A histidine juts from a loop of Protein S100 from Gadiformes, the cod order, beside a helical surface rich in methionine, leucine and cysteine. This site is the target for a three-helix minibinder of 63 residues. All structures and binding outcomes here come from computer prediction, with nothing measured in a laboratory.

Target sequence: MQDPTPMEASLAILYGTFVKYASGEDDNDPTTISKKELAKLLEEQLPHLGGKKVLDCMMKTLDADQDGTLNFMEYSAMVTTLSMCLHMVCETQGE

Starting binder: SEEEKKRRLLSKVFKRADKYAAKNGISEKRKQFIKEVLKALIEEDLDRFLEFIRLILRRKKNQ

Backbone model:
């Protein structure tokens, strides 16, 4: 049995993190993540990037139905957007 | 001042976001979302955010 590469592990962690918080105590729908569960995810797993302002921004734009939850596609868009933001900031700080 | 630091960084990253959107054909809606997230990250806690950026840049420098 071969260990996953770091990139493969990264994808598994992204998926597993969604599943962990979507199946959280306050939400009985494992296919979506609530605002409360996302707040917990940001605080515990993304502590440098979280907070009320980021949480509110993500829910406002990504929650297409405005039902207070994100599905996996919307969560994935959050991750991609954060990555793009980091890319842009890092380019202003480096060469 | 802290507010001035935030303002200067926002100006730099917003210019970069505008350039990337123009070069890559990114929609106005997507560009605006990126800018709103950048603003939220920077205004929430600038020192914490910059600490993370320094960690990323150090890792990139080491390859």
């Amino acid at each position: 049995m071969q260990d996953p590469t770091p990139m493969e592990a990264s994808l598994a962690i992204l998926y597993g993190t969604f599943v962990k918080y979507a199946s959280g105590e306050d939400d009985n729908d494992p296919t979506t993540i609530s605002k409360k569960e996302l707040a917990k995810l940001l605080e515990e797993q993304l502590p440098h990037l979280g907070g009320k302002k980021v949480l509110d921004c993500m829910m406002k734009t990504l929650d297409a139905d405005q039902d207070g939850t994100l599905n996996f596609m919307e969560y994935s868009a959050m991750v991609t957007t954060l990555s793009m933001c980091l890319h842009m900031v890092c380019e202003t700080q480096g060469e | 001042s802290e507010e001035e630091k935030k303002r200067r960084l926002l100006s730099k990253v917003f210019k970069r976001a505008d350039k990337y959107a123009a070069k890559n054909g990114i929609s106005e809606k997507r560009k605006q979302f990126i800018k709103e997230v950048l603003k939220a990250l920077i205004e929430e806690d600038l020192d914490r955010f910059l600490e993370f950026i320094r960690l990323i840049l150090r890792r990139k420098k080491n390859q």

Each step makes replacements in the template, meaning the best binder so far.

## Step 1: positions 12 and 36

Problem: After Lys12Arg and Glu36Asp, does predicted binding go down?

Solution: No, it stays level, and the template stands. On the binder's first helix, Arg12 keeps lysine's contact with target Thr92 and adds a hydrogen bond to its backbone. On the second, Glu36 only grazes target Cys57 and Thr61, and the shorter Asp36 grazes just Cys57. Both replacements preserve charge, which may explain the tolerance.

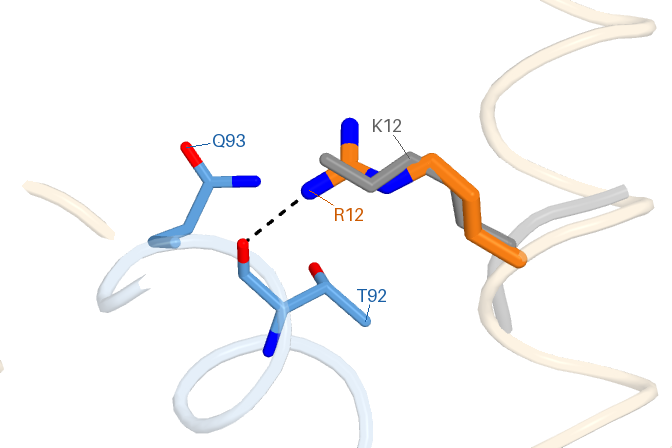
Lys12Arg near target Thr92 and Gln93, with the old side chain gray, the new one orange and target residues blue. These views use one predicted model apiece and draw its polar contacts as dashes; the text goes by what most predictions agree on, which may be fewer bonds.

## Step 2: positions 17 and 57

Problem: Do Ala17Val and Leu57Met leave predicted binding unchanged?

Solution: No, it goes up, and this becomes the template. Binder Val17 offers target Met88 more nonpolar surface than alanine does, while the flexible Met57, on the third helix, keeps leucine's partners, target Cys90 and Gln93. Binder Val13 gains target Met88 and Thr92, and binder Ile34 loses Met88. A snugger first helix may be the reason, though neither replacement is tested alone.

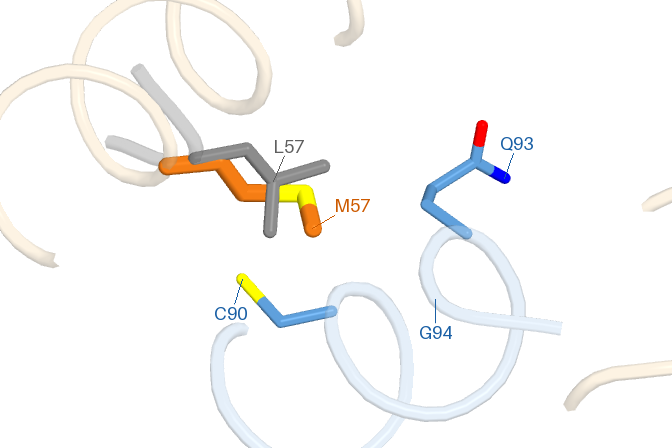
Leu57Met beside target Cys90, Gln93 and Gly94.

## Step 3: positions 12 and 43

Problem: Do Lys12Arg and Glu43Asp leave predicted affinity intact?

Solution: Yes, it is about the same, so the template stays. Arg12 still rests against target Thr92, but lacks the backbone hydrogen bond there and the salt bridge to target Glu95 that lysine makes in this template. Asp43 leans on target Lys53, which glutamate hardly reaches. These small changes may offset each other.

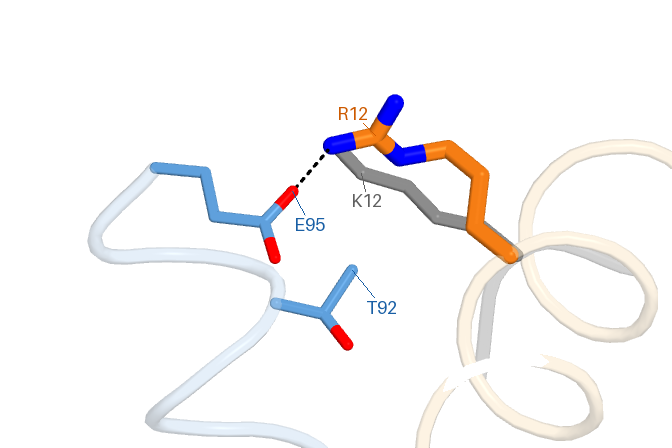
Lys12Arg with target Thr92 and Glu95.

## Step 4: positions 13, 16, 38 and 52

Problem: Is a variant with Val13Ala, Arg16Lys, Leu38Ile and Phe52Met expected to bind worse?

Solution: No, better, and all four are carried forward. Ala13 gives up valine's packing against target Met88, Val89 and Thr92, merely brushing the last two. Lys16 keeps the salt bridge to target Glu95 but not to Glu91. Ile38 stays against target Cys85. Met52 holds target His48 and Leu86 but releases Leu49, while binder Glu51 gains His48. These contacts, mostly losses, do not explain the improvement.

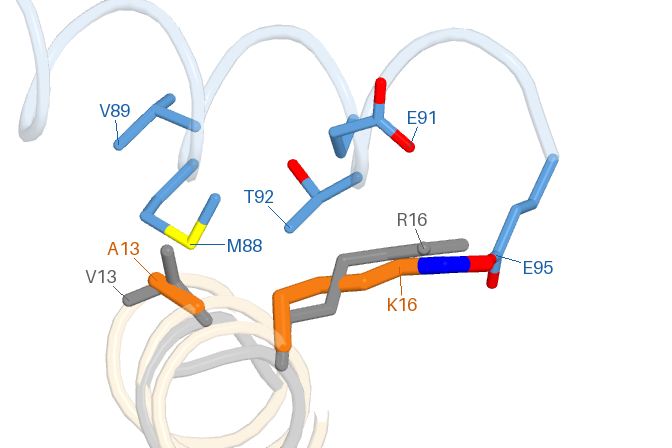
Arg16Lys and Val13Ala facing target Met88, Val89, Glu91, Thr92 and Glu95.

## Step 5: positions 36 and 49

Problem: Would a variant with Glu36Asp and Phe49Leu beat the template?

Solution: Probably not; they are predicted to be even, and the template remains. Asp36 again just skims target Cys57. The binder's Phe49 ring sits against target Leu49, Leu86 and Val89, whereas leucine only brushes target His48, Leu49 and Leu86. A fairly large hydrophobic side chain apparently suffices here.

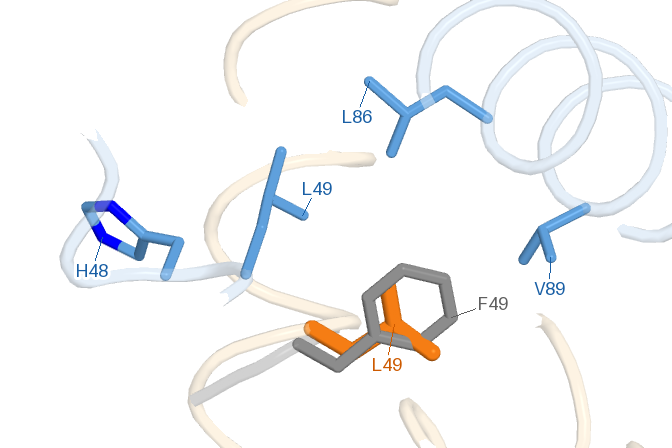
Phe49Leu among target His48, Leu49, Leu86 and Val89.

## Step 6: positions 9 and 12

Problem: Which direction does predicted binding move with Leu9Phe and Lys12Ala?

Solution: Sharply downward, so neither is kept. Phe9 presses against target Val89 and Gln93, which leucine scarcely meets, but Ala12 loses lysine's contact with target Thr92. Binder Ile53 also loses target Leu86. Either the bulky ring or the missing long, positive side chain could be responsible.

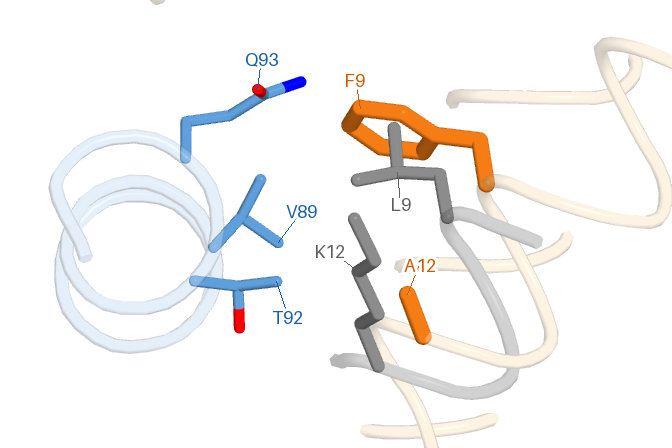
Leu9Phe and Lys12Ala near target Val89, Thr92 and Gln93.

## Step 7: positions 20 and 52

Problem: After Tyr20Asn and Met52Ser, does predicted binding go down?

Solution: Yes, steeply, and the template stands. The variant has no reliable placement on the target. In the template, Tyr20 covers target Met84 and Met88, and Met52 lies against target His48 and Leu86. Small polar side chains plausibly leave both patches uncovered.

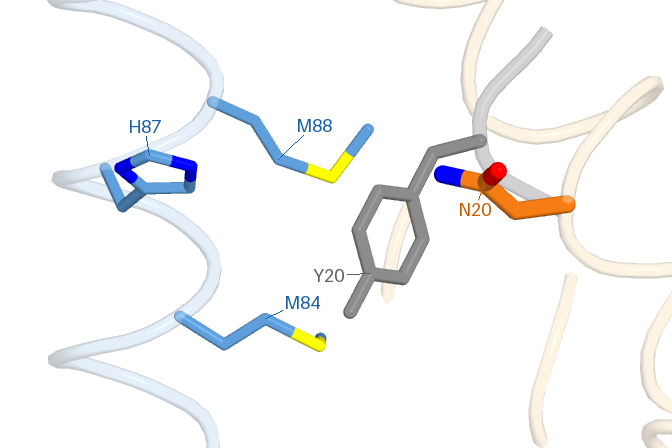
Tyr20Asn with target Met84, His87 and Met88.

## Step 8: positions 43 and 44

Problem: Do Glu43Val and Glu44Lys leave predicted binding unchanged?

Solution: No, it falls a long way, and both are dropped. Val43 loses only a faint touch on target Lys53. Glu44, however, hydrogen-bonds to the backbone of target Lys52 and Lys53, at the start of a helix, where exposed amide groups welcome a carboxylate. Lys44 bonds to the backbone of target Gly50 instead, and the binder shifts, suggesting a lost anchor.

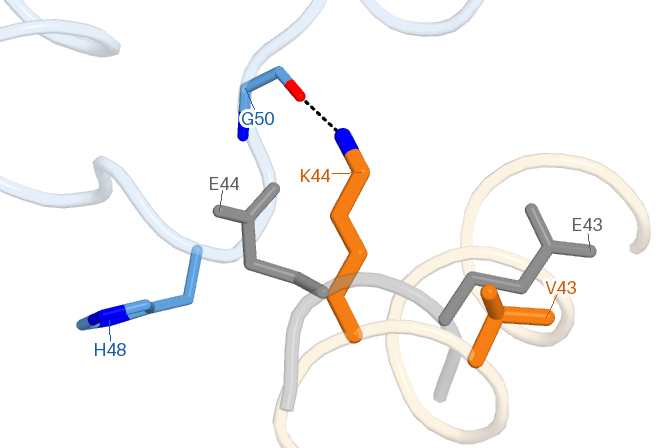
Glu44Lys and Glu43Val, with the two binders overlaid, near target His48 and Gly50.

## Step 9: positions 12 and 41

Problem: Do Lys12Glu and Leu41Phe leave predicted affinity intact?

Solution: No, it drops, and the template stays. Glu12 still meets target Thr92, but puts negative charge near the target's acidic tail. Phe41 keeps target Leu49 and Val54 and adds Leu82 and Cys85, yet binder Phe49 and Ile53 both lose target Leu86. The ring may fill its pocket at its neighbours' expense, or the charge may be at fault.

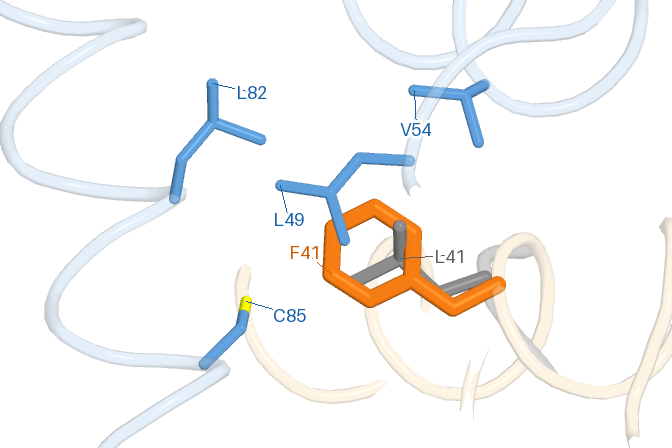
Leu41Phe among target Leu49, Val54, Leu82 and Cys85.

## Step 10: positions 12 and 44

Problem: Is a variant with Lys12Leu and Glu44Val expected to bind worse?

Solution: Yes, far worse, so it is set aside. Leu12 retains target Thr92. Val44 cannot make glutamate's hydrogen bonds to target Lys52 and Lys53, and rests against target His48 as the binder shifts. The echo of step 8 points toward Glu44, although it is never replaced alone.

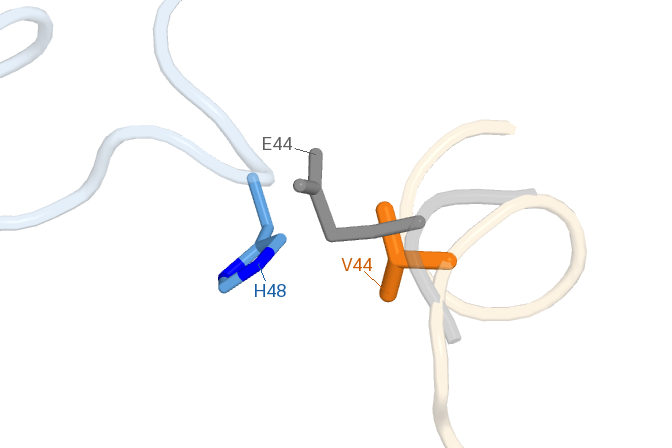
Glu44Val, with the two binders overlaid, beside target His48.

## Step 11: positions 9 and 41

Problem: Would a variant with Leu9Pro and Leu41Arg beat the template?

Solution: Probably not; it is predicted to fall far short, and is discarded. No dependable complex emerges. Leu9 has only glancing contacts, but proline can disrupt its helix. Arginine brings a charge to where binder Leu41 nestles against the nonpolar target Leu49 and Val54. Either could be enough.

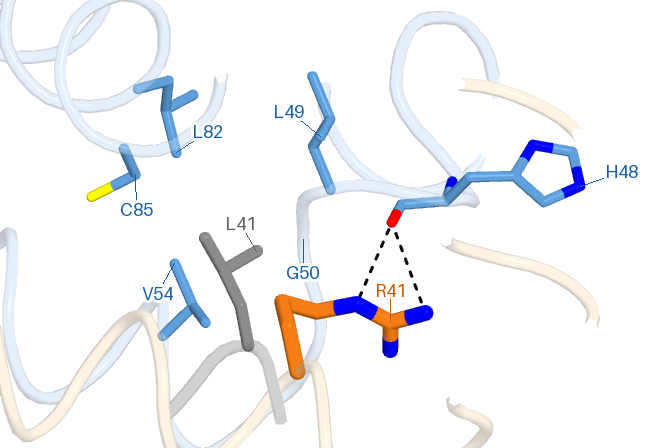
Leu41Arg with target His48, Leu49, Gly50, Val54, Leu82 and Cys85.

## Step 12: positions 43 and 49

Problem: Which direction does predicted binding move with Glu43Gln and Phe49Val?

Solution: Far downward, with no trustworthy binding position, so the template remains. Glu43 only skims target Lys53, while Phe49 engages target Leu49, Leu86 and Val89. Since leucine is tolerated there, valine may be too short or too poor a helix former, though the lost charge at binder position 43 could also matter.

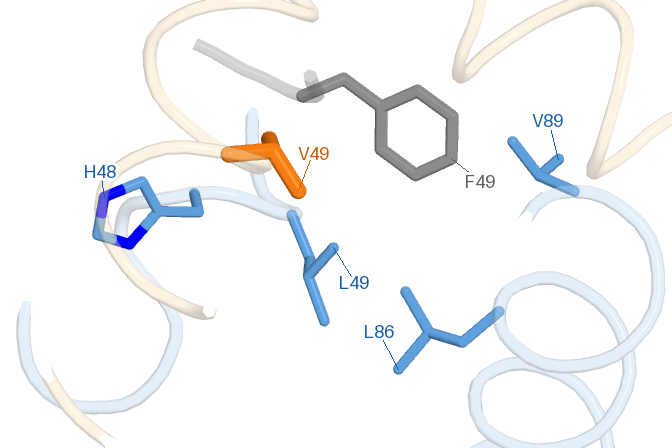
Phe49Val, laid onto the template's pose, near target His48, Leu49, Leu86 and Val89.

## Step 13: positions 13 and 53

Problem: After Ala13Asn and Ile53Tyr, does predicted binding go down?

Solution: Yes, greatly, and neither is kept. Where alanine hardly makes contact, Asn13 hydrogen-bonds to target Thr92 and the backbone of Val89. Tyr53 keeps target Leu86 and Cys90 but trades Val89 for His87. Meanwhile binder Tyr20 loses target Met88, and binder Leu41 loses target Leu49. The larger side chains may unseat packing worth more than the new bonds.

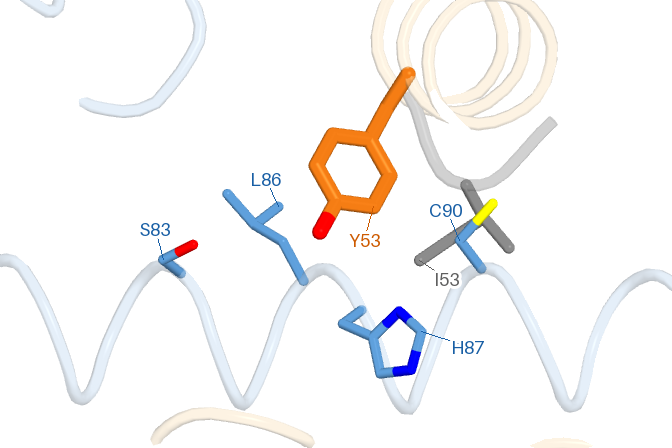
Ile53Tyr, with the two binders overlaid, near target Ser83, Leu86, His87 and Cys90.

## Step 14: positions 16, 17, 36 and 48

Problem: Do Lys16Glu, Val17Leu, Glu36Met and Arg48Asp leave predicted binding unchanged?

Solution: No, it plunges, and the template stands. The variant cannot be placed with confidence. Lys16 pairs with target Glu95 and lies against Glu91, both of which would repel glutamate. Arg48 hydrogen-bonds to the backbone of target Pro47, His48 and Gly50, a role aspartate is ill equipped for. These reversals seem likelier causes than enlarging Val17 against target Met88 or changing the peripheral Glu36.

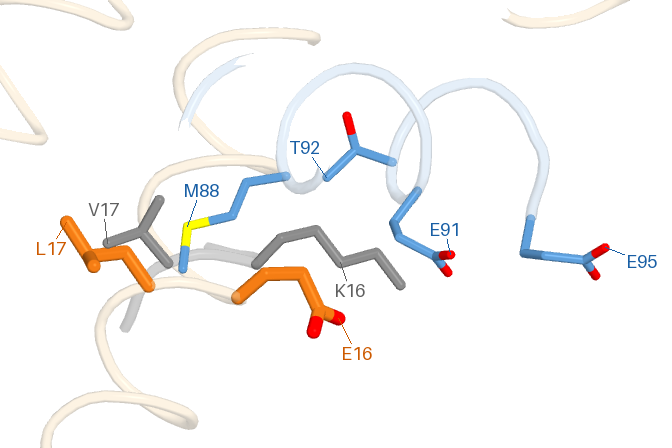
Lys16Glu and Val17Leu with target Met88, Glu91, Thr92 and Glu95.

## Step 15: positions 36 and 55

Problem: Do Glu36Asp and Leu55Trp leave predicted affinity intact?

Solution: It actually increases, and this becomes the template. Asp36 merely grazes target Cys57, and neither leucine nor tryptophan at binder position 55 steadily touches the target. Binder Leu9 settles against target Val89, while Arg48 loses its hydrogen bond to target His48. Asp36 appears in two level steps, hinting at an indirect effect of Trp55, but the contacts leave the gain unexplained.

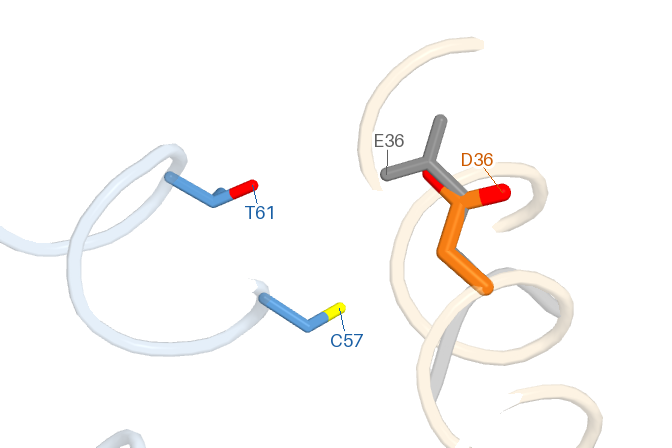
Glu36Asp near target Cys57 and Thr61.

## Step 16: positions 9, 43, 48 and 51

Problem: Is a variant with Leu9Lys, Glu43Arg, Arg48Ser and Glu51Lys expected to bind worse?

Solution: Yes, much worse, with no credible docking, so it is dropped. In the template, Leu9 meets target Val89, Glu43 lies near target Lys53, Arg48 grips the loop backbone, and Glu51 touches target His48. Serine probably cannot match arginine's reach, and added positive charge may clash with the target's lysines. The causes cannot be separated.

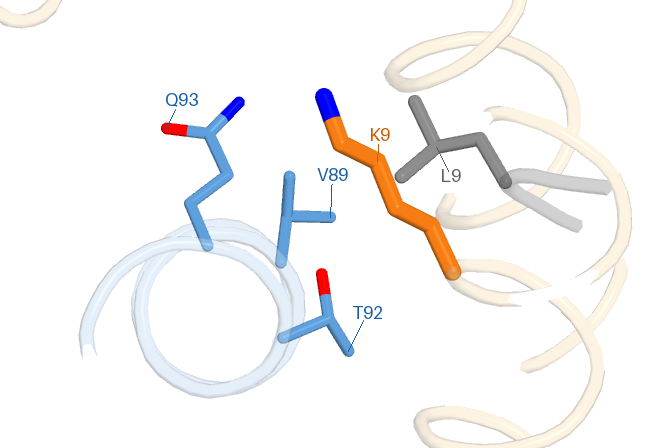
Leu9Lys with target Val89, Thr92 and Gln93.

## Step 17: positions 13 and 20

Problem: Would a variant with Ala13Val and Tyr20Arg beat the template?

Solution: Probably not; it is predicted to fall short, and the template stays. Val13 restores packing against target Val89 and Thr92. Arg20 keeps target Met88, hydrogen-bonds to His87 and forms a salt bridge with Glu91, but abandons Met84. As step 7 also suggests, the target's methionines may prefer an aromatic cover to polar chemistry.

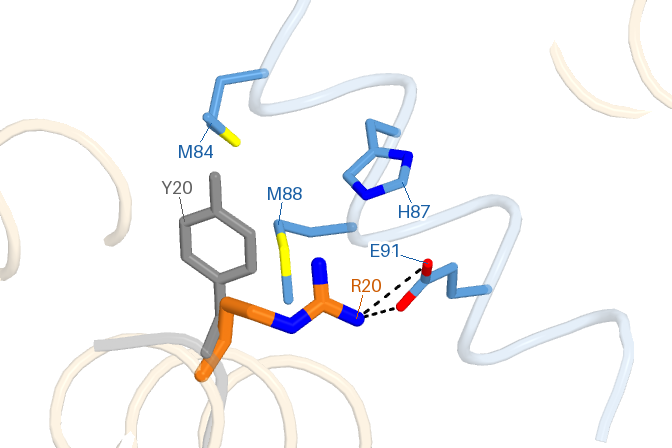
Tyr20Arg among target Met84, His87, Met88 and Glu91.

## What the predictions favor

The best design comes from step 15 and is predicted to bind far better than the start, with a confidently modelled interface. It carries Val13Ala, Arg16Lys, Ala17Val, Glu36Asp, Leu38Ile, Phe52Met, Leu55Trp and Leu57Met.

Final binder: SEEEKKRRLLSKAFKKVDKYAAKNGISEKRKQFIKDVIKALIEEDLDRFLEMIRWIMRRKKNQ

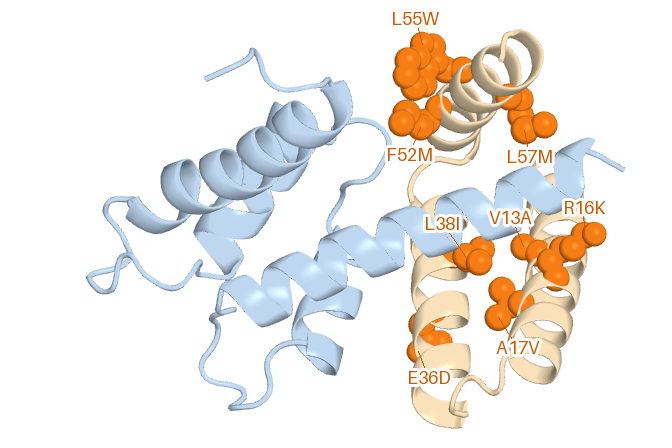
The whole final complex, with the target pale blue, the binder pale orange and side chains that differ from the start as orange spheres.

The predictions favor a broad hydrophobic face. Binder Val17 and the aromatic Tyr20 cover target Met88, with Tyr20 also reaching Met84. Binder Phe33, Val37, Ile38 and Leu41 line the surface around target Val54, Met58, Thr81 and Cys85. Binder Phe49, Ile53, Ile56 and Met57 cover target Leu49, Leu86, Val89 and Cys90, and leucine can stand in at position 49.

Around the rim, they favor a carboxylate at binder position 44 for the backbone of target Lys52 and Lys53, arginine at 48 for the histidine loop, and long, positive side chains at 12 and 16 toward target Thr92 and Glu95.

Since replacements always come in groups, the cautions are inferences. In the binder, avoid reversing those charges, putting polar residues at 20, 41 or 52, shrinking 49 to valine, enlarging 13, 41 or 53, and placing proline in a helix. Extra contacts at one position appear to be worth little if they disturb the packing around it.